# Mutating an antibody Fv against a Mut7-C domain protein

The target was a bacterial ubiquitin Mut7-C domain-containing protein.

Target sequence, possibly a single domain: MRVQVRLHASLRKYLPPDALDDTVVVELKPGATVADAIAALRIPPNHAKIAVVDGKQSDLEAPLEEGQQLSLFPPLAGGC

Starting Fv, with each chain numbered sequentially: VH: EVQLVESGGGLVQPGGSLRLSCAASGFTISDDYMHWVRQAPGKGLEWVASIDNLKGKTYYADSVKGRFTISADTSKNTAYLQMNSLRAEDTAVYYCARGEDSDIISYWGQGTLVTVSS VL: DIQMTQSPSSLSASVGDRVTITCRASQSSNLLVAWYQQKPGKAPKLLIYSNSIPYSGVPSRFSGSRSGTDFTLTISSLQPEDFATYYCQQSQNGLVTFGQGTKVEIK

Modelled complex:
Amino acid sequence: MRVQVRLHASLRKYLPPDALDDTVVVELKPGATVADAIAALRIPPNHAKIAVVDGKQSDLEAPLEEGQQLSLFPPLAGGC
Amino acid sequence: EVQLVESGGGLVQPGGSLRLSCAASGFTISDDYMHWVRQAPGKGLEWVASIDNLKGKTYYADSVKGRFTISADTSKNTAYLQMNSLRAEDTAVYYCARGEDSDIISYWGQGTLVTVSS
Amino acid sequence: DIQMTQSPSSLSASVGDRVTITCRASQSSNLLVAWYQQKPGKAPKLLIYSNSIPYSGVPSRFSGSRSGTDFTLTISSLQPEDFATYYCQQSQNGLVTFGQGTKVEIK
């Protein structure tokens, strides 16, 4: 399955150099979670703490579906 | 602590130029967006320009494109807005702001007033 | 380009009231909207980012939500310090758009 992943803030350093709009398409196995997408992008688990799937905040263990849009955030200053 | 200090505002005639500076402390601008947002007296917020220092890209509102240039000097931790061909409608308080990305503008300076008047 | 139409442009409310402010996007897309509070003579402060996530130190009475192209800021019980102007903001392709603002005044 394919998921569009947008990386925010300091996570943008994990994007491919040619990524458009800070977004990368990730190929995942069916039933893969947000945490699996983080791992596929080679982001250390403690660097991505907040996930938003299709505009709604999500657990990192939540399963993903084909064509979903995932935004990932690090701990932000003053809050995390 | 994060601080942004704008300078360079003042009174200028139409057609004139000004250069605004935004000195940042408490963080390094090299990985962040820096934004300029203006507010005319009694009006709302209007985005002017942004620089994505990580990717080296600049973005401009249509109202200022071709007249204004945003830049940054990472060695001085300072962003700039060069404003040319100023018009009366450019009169506003100009805020410098730090963004973790284009969707999150977390810290704002106190603003510097630019008045464009004959 | 995506336009953000904010409503109402102003409202009067009493302390303790529930206040709701809406921004409507001109197109259906997966926008991430932020909300800002601005008091007279002061710079804006970030309240909510990514539609619903409170920024650090923001009181729990502030919440954000999305329904379709409508993005909403809610103040569950208005406090004296909440009388201010509120703005929504989005970006797409590096271009930033603010709503026109909602002034919340004492009734």
């Amino acid at each position: 399955m394919r998921v569009q992943v947008r990386l925010h803030a300091s996570l943008r350093k994990y994007l491919p150099p040619d990524a458009l709009d800070d977004t990368v398409v990730v190929e995942l196995k069916p039933g893969a979670t947000v945490a699996d997408a983080i791992a596929a992008l080679r982001i250390p688990p403690n660097h991505a703490k907040i996930a938003v799937v299709d505009g709604k905040q999500s657990d990192l263990e939540a399963p993903l579906e084909e064509g979903q849009q995932l935004s990932l955030f690090p701990p932000l200053a003053g809050g995390c | 602590e994060v601080q942004l200090v704008e300078s360079g505002g003042g009174l200028v005639q139409p057609g004139g130029s000004l250069r605004l500076s935004c000195a940042a402390s408490g963080f390094t601008i090299s990985d962040d967006y820096m934004h300029w947002v203006r507010q005319a007296p009694g009006k709302g917020l209007e985005w002017v320009a942004s620089i994505d220092n990580l990717k080296g890209k600049t973005y401009y509102a249509d109202s200022v494109k071709g007249r204004f240039t945003i830049s940054a000097d990472t060695s001085k931790n300072t962003a700039y807005l060069q404003m040319n061909s100023l018009r009366a409608e450019d009169t506003a308080v100009y805020y410098c702001a730090r963004g973790e990305d284009s969707d999150i503008i977390s810290y704002w300076g106190q603003g510097t007033l630019v008045t464009v008047s004959s | 380009d995506i336009q953000m139409t904010q409503s109402p442009s102003s409202l009067s409310a009493s302390v303790g009231d529930r206040v709701t402010i809406t921004c409507r996007a001109s197109q259906s897309s997966n926008l991430l909207v932020a909300w800002y509070q601005q008091k007279p003579g002061k710079a804006p402060k970030l309240l909510i980012y990514s539609n619903s996530i409170p920024y650090s130190g923001v009181p729990s009475r502030f919440s954000g939500s999305r329904s379709g192209t409508d993005f909403t800021l809610t103040i569950s019980s208005l406090q004296p310090e909440d009388f201010a102007t509120y703005y929504c903001q989005q970006s797409q392709n590096g271009l930033v758009t603010f709503g026109q603002g909602t002034k919340v005044e004492i009734k």

Every structure and binding outcome here was computed, and none was measured.

## Trial 1

Heavy Asp52Glu + heavy Lys55Trp changed two CDR-H2 residues that formed salt bridges, Asp52 with target Arg12 and Lys55 with target Asp22. Predicted binding suffered, and the starting design remained the running best.

The variant could not be placed reliably on the target. Tryptophan cannot replace lysine's charge, and glutamate reaches farther than aspartate, so either mutation may have disturbed the charge pairing.

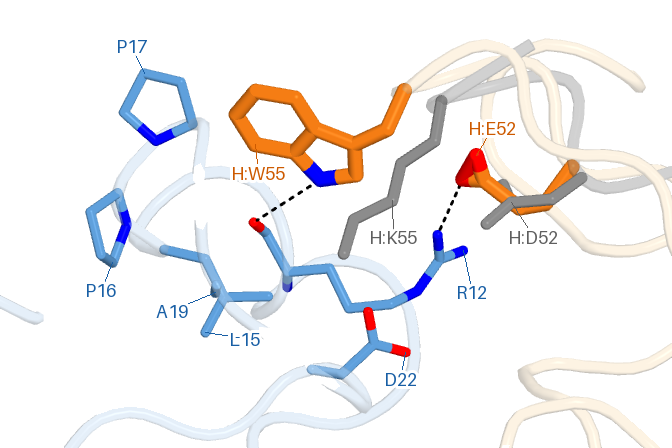
Heavy Asp52Glu + heavy Lys55Trp near target Arg12 and Asp22, with old side chains gray, new ones orange and target residues blue. Throughout, dashed lines are the polar contacts of just the one model drawn; a bond that most other predictions lack is treated as absent in the text.

## Trial 2

In heavy Leu54Tyr + light Asn93Arg, the CDR-H2 leucine had rested against Arg12 in a target helix, and the CDR-L3 asparagine had grazed target Asp21. The modelled association seemed to improve, and this variant became the running best.

Tyr54 still lay against Arg12 and added a hydrogen bond to its backbone, while Arg93 formed a salt bridge with Asp21. These gains apparently outweighed the loss of heavy Asp101's hydrogen bond to target Ala9 and of packing by light Tyr49 and Ser50 on target Phe73. Neither mutation could be credited alone.

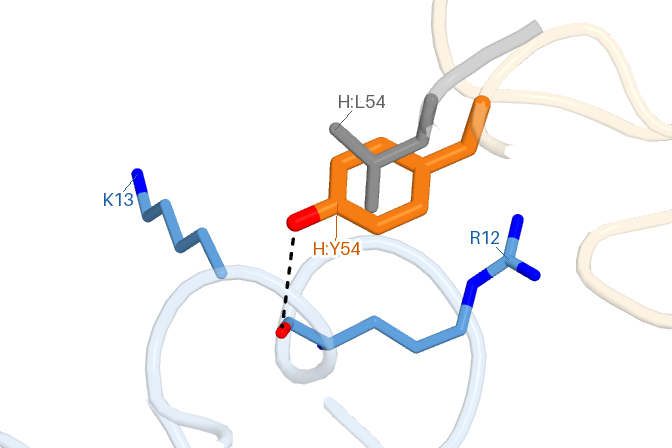
Heavy Leu54Tyr beside target Arg12 and Lys13.

## Trial 3

Next came heavy Tyr107Phe + light Tyr55Asp. Tyr107 in CDR-H3 had brushed target Ala77 and Gly78, while Tyr55 in CDR-L2 had hydrogen-bonded to the Ala77 backbone. The prediction was that binding probably deteriorated, so neither mutation was kept.

Neither new residue held a stable contact. Phenylalanine lacks tyrosine's hydroxyl, and aspartate is much shorter, so the pair plausibly loosened the hold on the target's C-terminal tail.

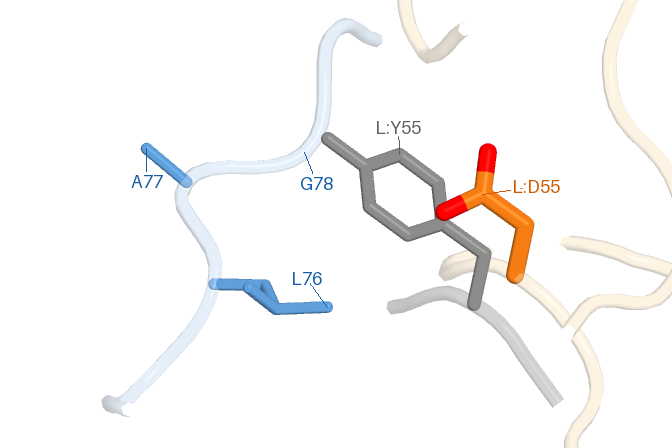
Light Tyr55Asp near target Leu76, Ala77 and Gly78.

## Trial 4

Light Tyr55Asp + light Gly94Asn again replaced the tyrosine bonded to target Ala77, along with a CDR-L3 glycine that had no lasting target contact. Predicted affinity diminished versus the running best, which stayed in place.

Asp55 and Asn94 both failed to engage the target. The missing hydrogen bond was the visible cost, although replacing glycine could also have restricted the loop's conformation.

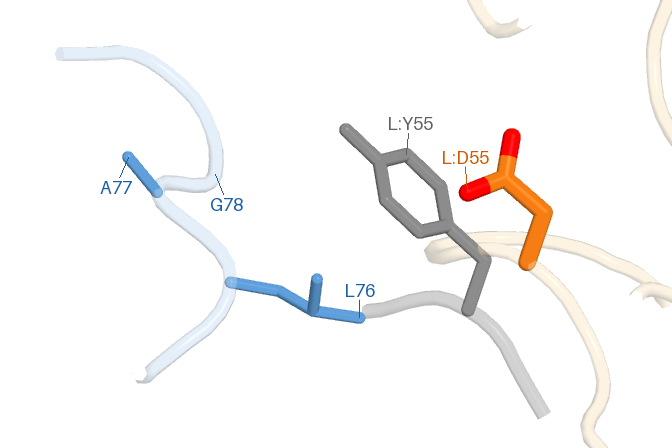
Light Tyr55Asp alongside target residues Leu76 to Gly78.

## Trial 5

Heavy Tyr33Ser + light Tyr55Asp removed two aromatic rings. Tyr33 in CDR-H1 by then only skimmed target Arg12, and Tyr55 supplied the bond to target Ala77. The variant was expected to bind more weakly than the running best and was set aside.

Neither small side chain kept a steady contact. The lost bond to Ala77 again offered an explanation, leaving the serine's own effect unresolved.

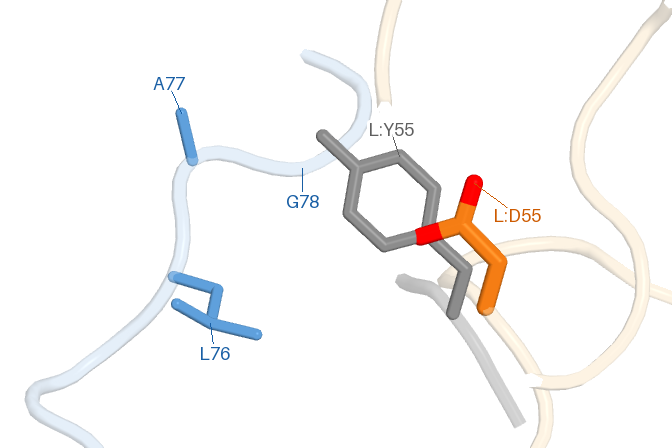
Light Tyr55Asp with target Leu76, Ala77 and Gly78.

## Trial 6

Heavy Ile105Leu + light Tyr55Asp paired a conservative change, at a CDR-H3 position with no persistent target contact, with replacement of the same Ala77-bonded tyrosine. Against the running best, this was predicted to leave a poorer binder, and it was dropped.

Leu105 and Asp55 stayed clear of the target. Packing on target Gly78 passed from light Ser56 to heavy Tyr107, but nothing replaced the hydrogen bond. With trials 3 to 5, this suggested that Tyr55 was useful in this design, though its mutation was never tested alone.

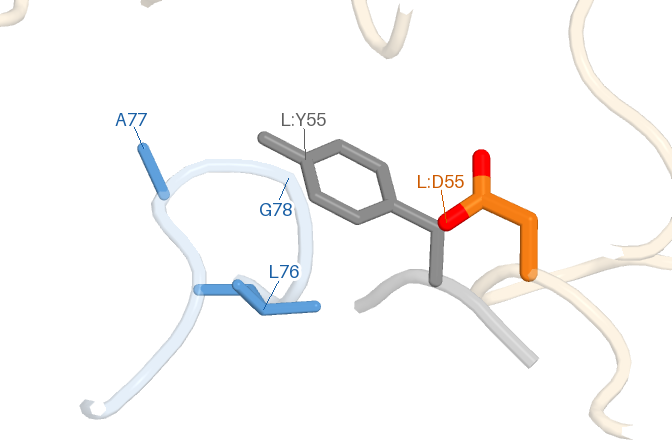
Light Tyr55Asp and the target's Leu76, Ala77 and Gly78.

## Trial 7

Heavy Tyr33Arg + heavy Asp103Leu altered the tyrosine at the edge of target Arg12 and a CDR-H3 aspartate salt-bridged to Arg6 on a target strand. Computed binding suffered, leaving the running best unchanged.

Arg33 gained a salt bridge with target Asp22 but brought positive charge close to Arg12. Leu103 made only glancing contact with target Arg6 and His8. Light Tyr49 and Ser50 regained their packing on target Phe73, yet this apparently could not offset the likely repulsion and the lost Arg6 pairing.

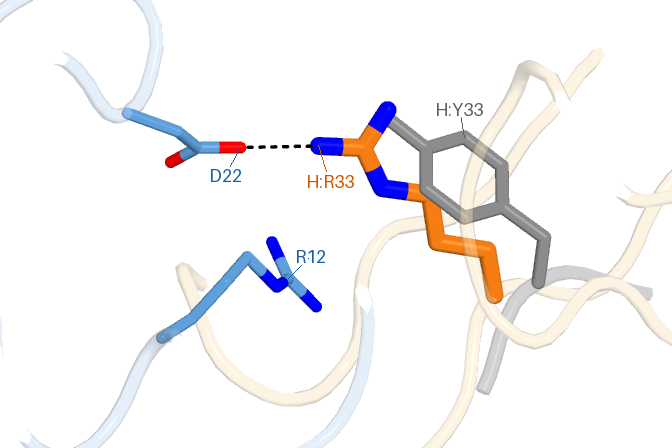
Heavy Tyr33Arg near target Arg12 and Asp22.

## Trial 8

Heavy Tyr33Ser + heavy Ser102His changed two peripheral residues: Tyr33 had grazed target Arg12, and Ser102 in CDR-H3 had grazed target Arg6. The predicted association seemed to improve, and both mutations entered the running best.

Neither new residue made a stable target contact. Elsewhere, heavy Asp101 recovered its hydrogen bond to the backbone of target Ala9, while heavy Lys55 came close to the like-charged Arg12. The benefit may have been indirect, through the seating of CDR-H3, but the contacts did not reveal which mutation was responsible.

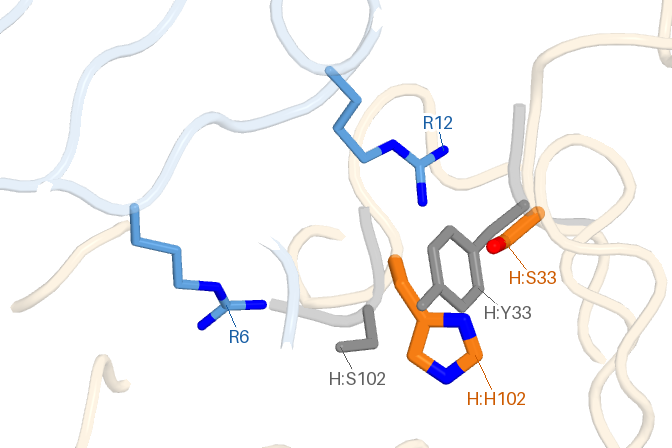
Heavy Tyr33Ser + heavy Ser102His with target Arg6 and Arg12.

## Trial 9

Light Ser50Gln + light Ser56Lys lengthened two CDR-L2 side chains. Ser50 had been lying against target Phe73, and Ser56 had lightly contacted target Gly78. By the prediction, binding probably deteriorated sharply, and the pair was discarded.

No dependable bound arrangement emerged. Glutamine may have been too large for the space beside Phe73, although a penalty from the lysine could not be excluded.

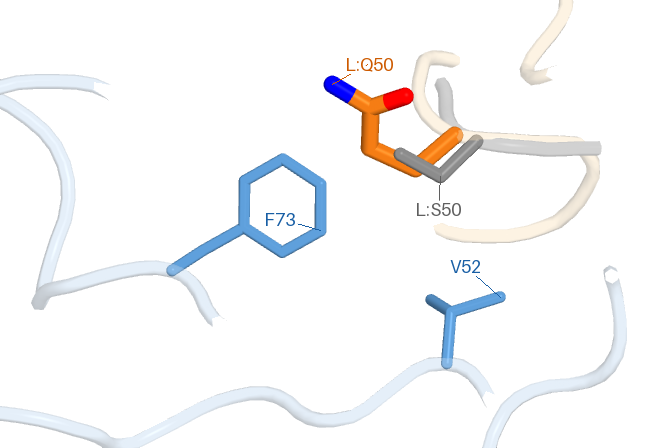
Light Ser50Gln near target Val52 and Phe73.

## Trial 10

Heavy Tyr54Arg + heavy Asp103Pro replaced the tyrosine that packed against and hydrogen-bonded to target Arg12, together with the acidic partner of target Arg6. Predicted affinity fell far below that of the running best, which was retained.

The model found no convincing placement. Arginine at 54 would face another positive charge, while proline would remove the Arg6 salt bridge and constrain the CDR-H3 backbone. Either could have been costly.

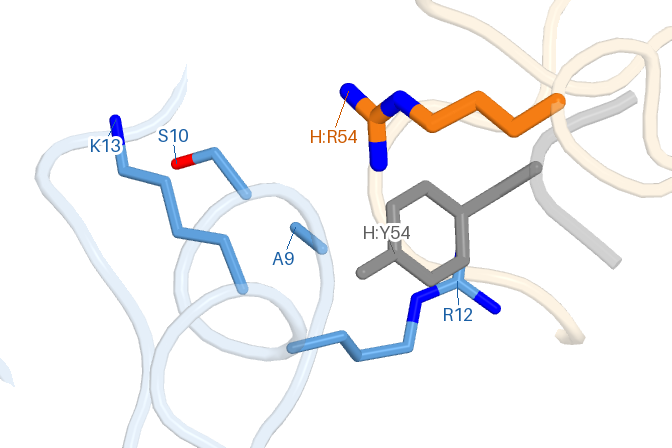
Heavy Tyr54Arg laid onto the earlier design's pose, near target Ala9, Ser10, Arg12 and Lys13.

## Trial 11

In light Asn30Tyr + light Ser56Gly, the CDR-L1 asparagine had packed against and hydrogen-bonded to target Gln69, and the serine had just reached target Gly78. Variant and running best were expected to bind about equally, so the running best stood.

Tyr30 gave up the hydrogen bond but packed on target Asp54 and Gln69. Gly56 formed a backbone-to-backbone hydrogen bond with Gly78. The gains and the loss may have roughly cancelled.

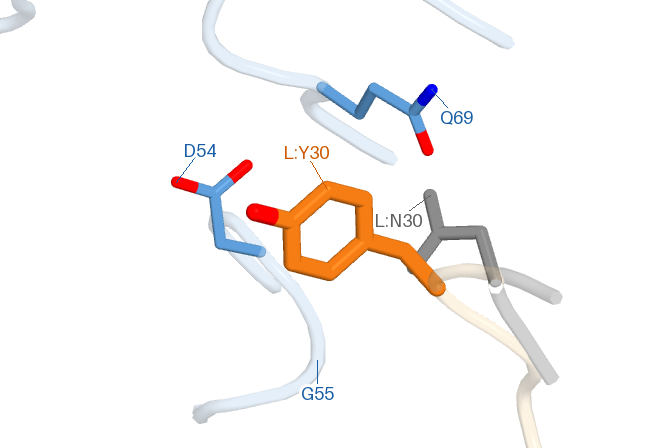
Light Asn30Tyr beside target Asp54, Gly55 and Gln69.

## Trial 12

Heavy Tyr107Gln + light Ser56Ala changed residues in faint contact with the target's tail, at Ala77 and Gly78 respectively. The pair was predicted to leave binding essentially unchanged and was not adopted.

Gln107 skimmed target Ala77 and Gly79, and Ala56 still brushed Gly78. Light Arg93 re-formed its salt bridge with target Asp21, which had lapsed in the running best, without an evident net benefit. Exchanging one marginal tail contact for another seemed to matter little.

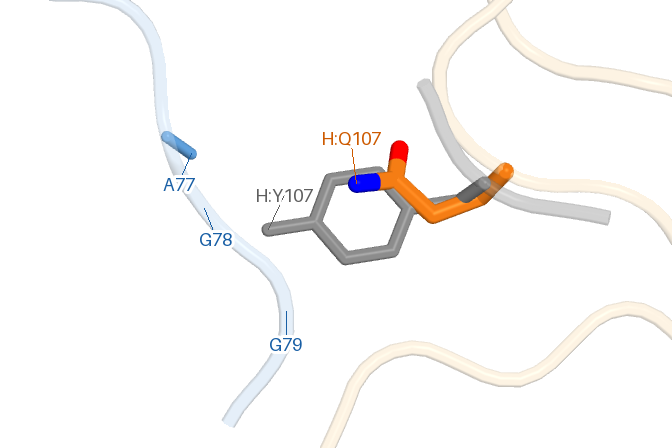
Heavy Tyr107Gln near target Ala77, Gly78 and Gly79.

## Trial 13

Heavy Tyr107His + light Tyr55Asp replaced two tyrosines that, in the current running best, each only grazed target Ala77. Predicted binding improved, and the variant became the new running best.

His107 and Asp55 both lightly contacted target Gly78 and Gly79, and light Arg93 regained its salt bridge with target Asp21. Unlike in trials 3 to 6, Tyr55 no longer had a hydrogen bond to lose, which may have made its replacement affordable. The faint new contacts did not explain the gain, and the restored salt bridge had not sufficed in trial 12. Credit therefore went to the pair in this background.

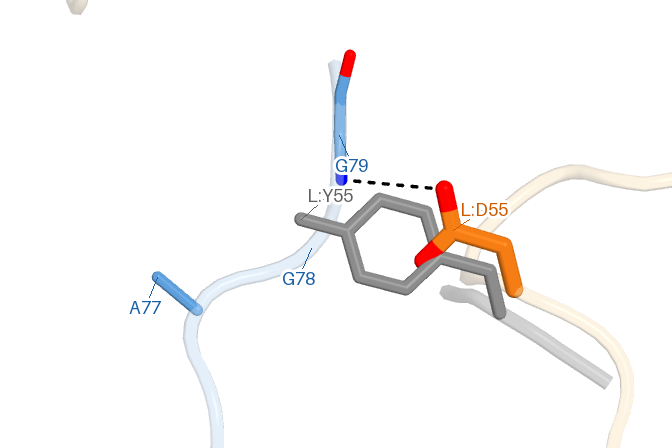
Light Tyr55Asp near target Ala77, Gly78 and Gly79.

## Trial 14

Heavy Tyr54Glu + heavy Asp101Glu changed two well-connected residues. Tyr54 had packed on target Arg12, with its hydrogen bond now going to the backbone of target Lys13. Asp101 in CDR-H3 had rested against target His8 and hydrogen-bonded to both His8 and the Ala9 backbone. The modelled association seemed to deteriorate greatly, and neither mutation was carried forward.

The variant had no trustworthy docked position. Glutamate at 54 complemented Arg12's charge but lacked a ring to pack against it. At 101, one extra methylene may have pushed the carboxylate out of hydrogen-bonding alignment.

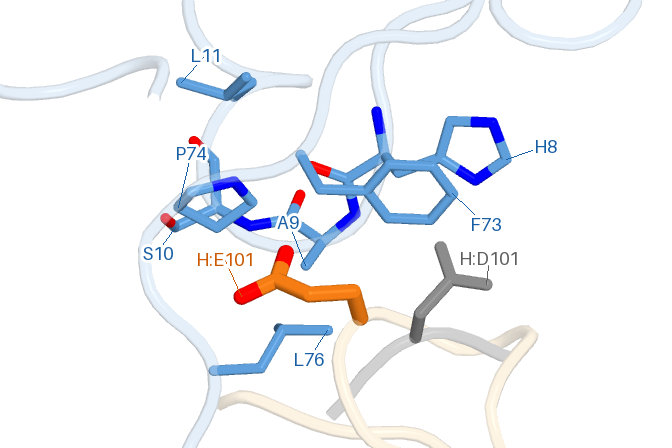
Heavy Asp101Glu laid onto the earlier design's pose, near target His8, Ala9, Phe73 and Leu76.

## Trial 15

Heavy Tyr54Arg + heavy His107Tyr replaced the tyrosine contacting target Arg12 and Lys13, and reverted the histidine that brushed target Gly78 and Gly79. In the prediction, binding probably deteriorated by a wide margin, so the running best was kept.

Arg54 still packed on Arg12, but it set like charges together and lost the bond to Lys13. Tyr107 held no stable contact, and added packing of heavy Asp101 on target Ala9 did not compensate. With trials 10 and 14, this suggested that position 54 suited a neutral aromatic residue better than either charge, though every test included a second mutation.

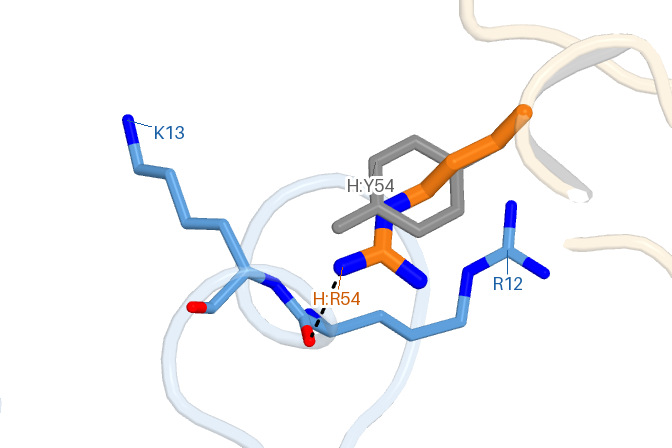
Heavy Tyr54Arg beside target Arg12 and Lys13.

## The resulting design

The best design overall came from trial 13. It carried heavy Tyr33Ser + Leu54Tyr + Ser102His + Tyr107His and light Tyr55Asp + Asn93Arg. It was predicted to bind far better than the start, with a confidently modelled interface.

Final sequence: VH: EVQLVESGGGLVQPGGSLRLSCAASGFTISDDSMHWVRQAPGKGLEWVASIDNYKGKTYYADSVKGRFTISADTSKNTAYLQMNSLRAEDTAVYYCARGEDHDIISHWGQGTLVTVSS VL: DIQMTQSPSSLSASVGDRVTITCRASQSSNLLVAWYQQKPGKAPKLLIYSNSIPDSGVPSRFSGSRSGTDFTLTISSLQPEDFATYYCQQSQRGLVTFGQGTKVEIK

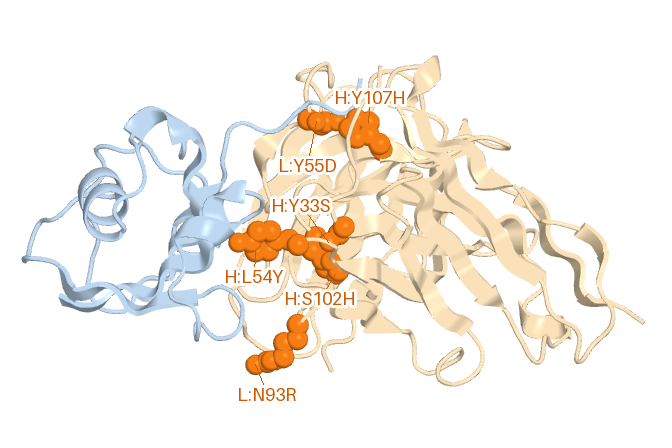
The final complex, with the target pale blue, the binder pale orange and side chains that differ from the start shown as orange spheres.

## What the predictions favored

The predictions favored a heavy chain matched to the target's basic residues: Asp52 paired with Arg12, Asp103 with Arg6, and the Tyr54 ring lay on Arg12 while bonding to the Lys13 backbone. A short acid at heavy 101 suited target His8 and Ala9. Positive residues fitted opposite the target's acidic loop, with heavy Lys55 at Asp22, despite its nearness to Arg12, and light Arg93 at Asp21.

Hydrophobic packing came from heavy Ile104 on target Phe73 and light Tyr49 on target Leu76, while heavy Glu100 lay against Leu76 and Ala77 and bonded to the latter's backbone. Light Ile53 rested on target Gln57, and polar light Asn30, Asn51 and Arg66 hydrogen-bonded to target Gln69, Gly55 and Asp54, respectively. Most of these positions were never varied.

Within the limits of paired mutations, the predictions argued against further positive charge beside target Arg12, losing the ring at heavy 54 or the acid at heavy 103, and lengthening heavy Asp52, heavy Asp101 or light Ser50. Positions facing the target's tail were more tolerant, but replacing light Tyr55 was favored only in a design where its hydrogen bond had already faded.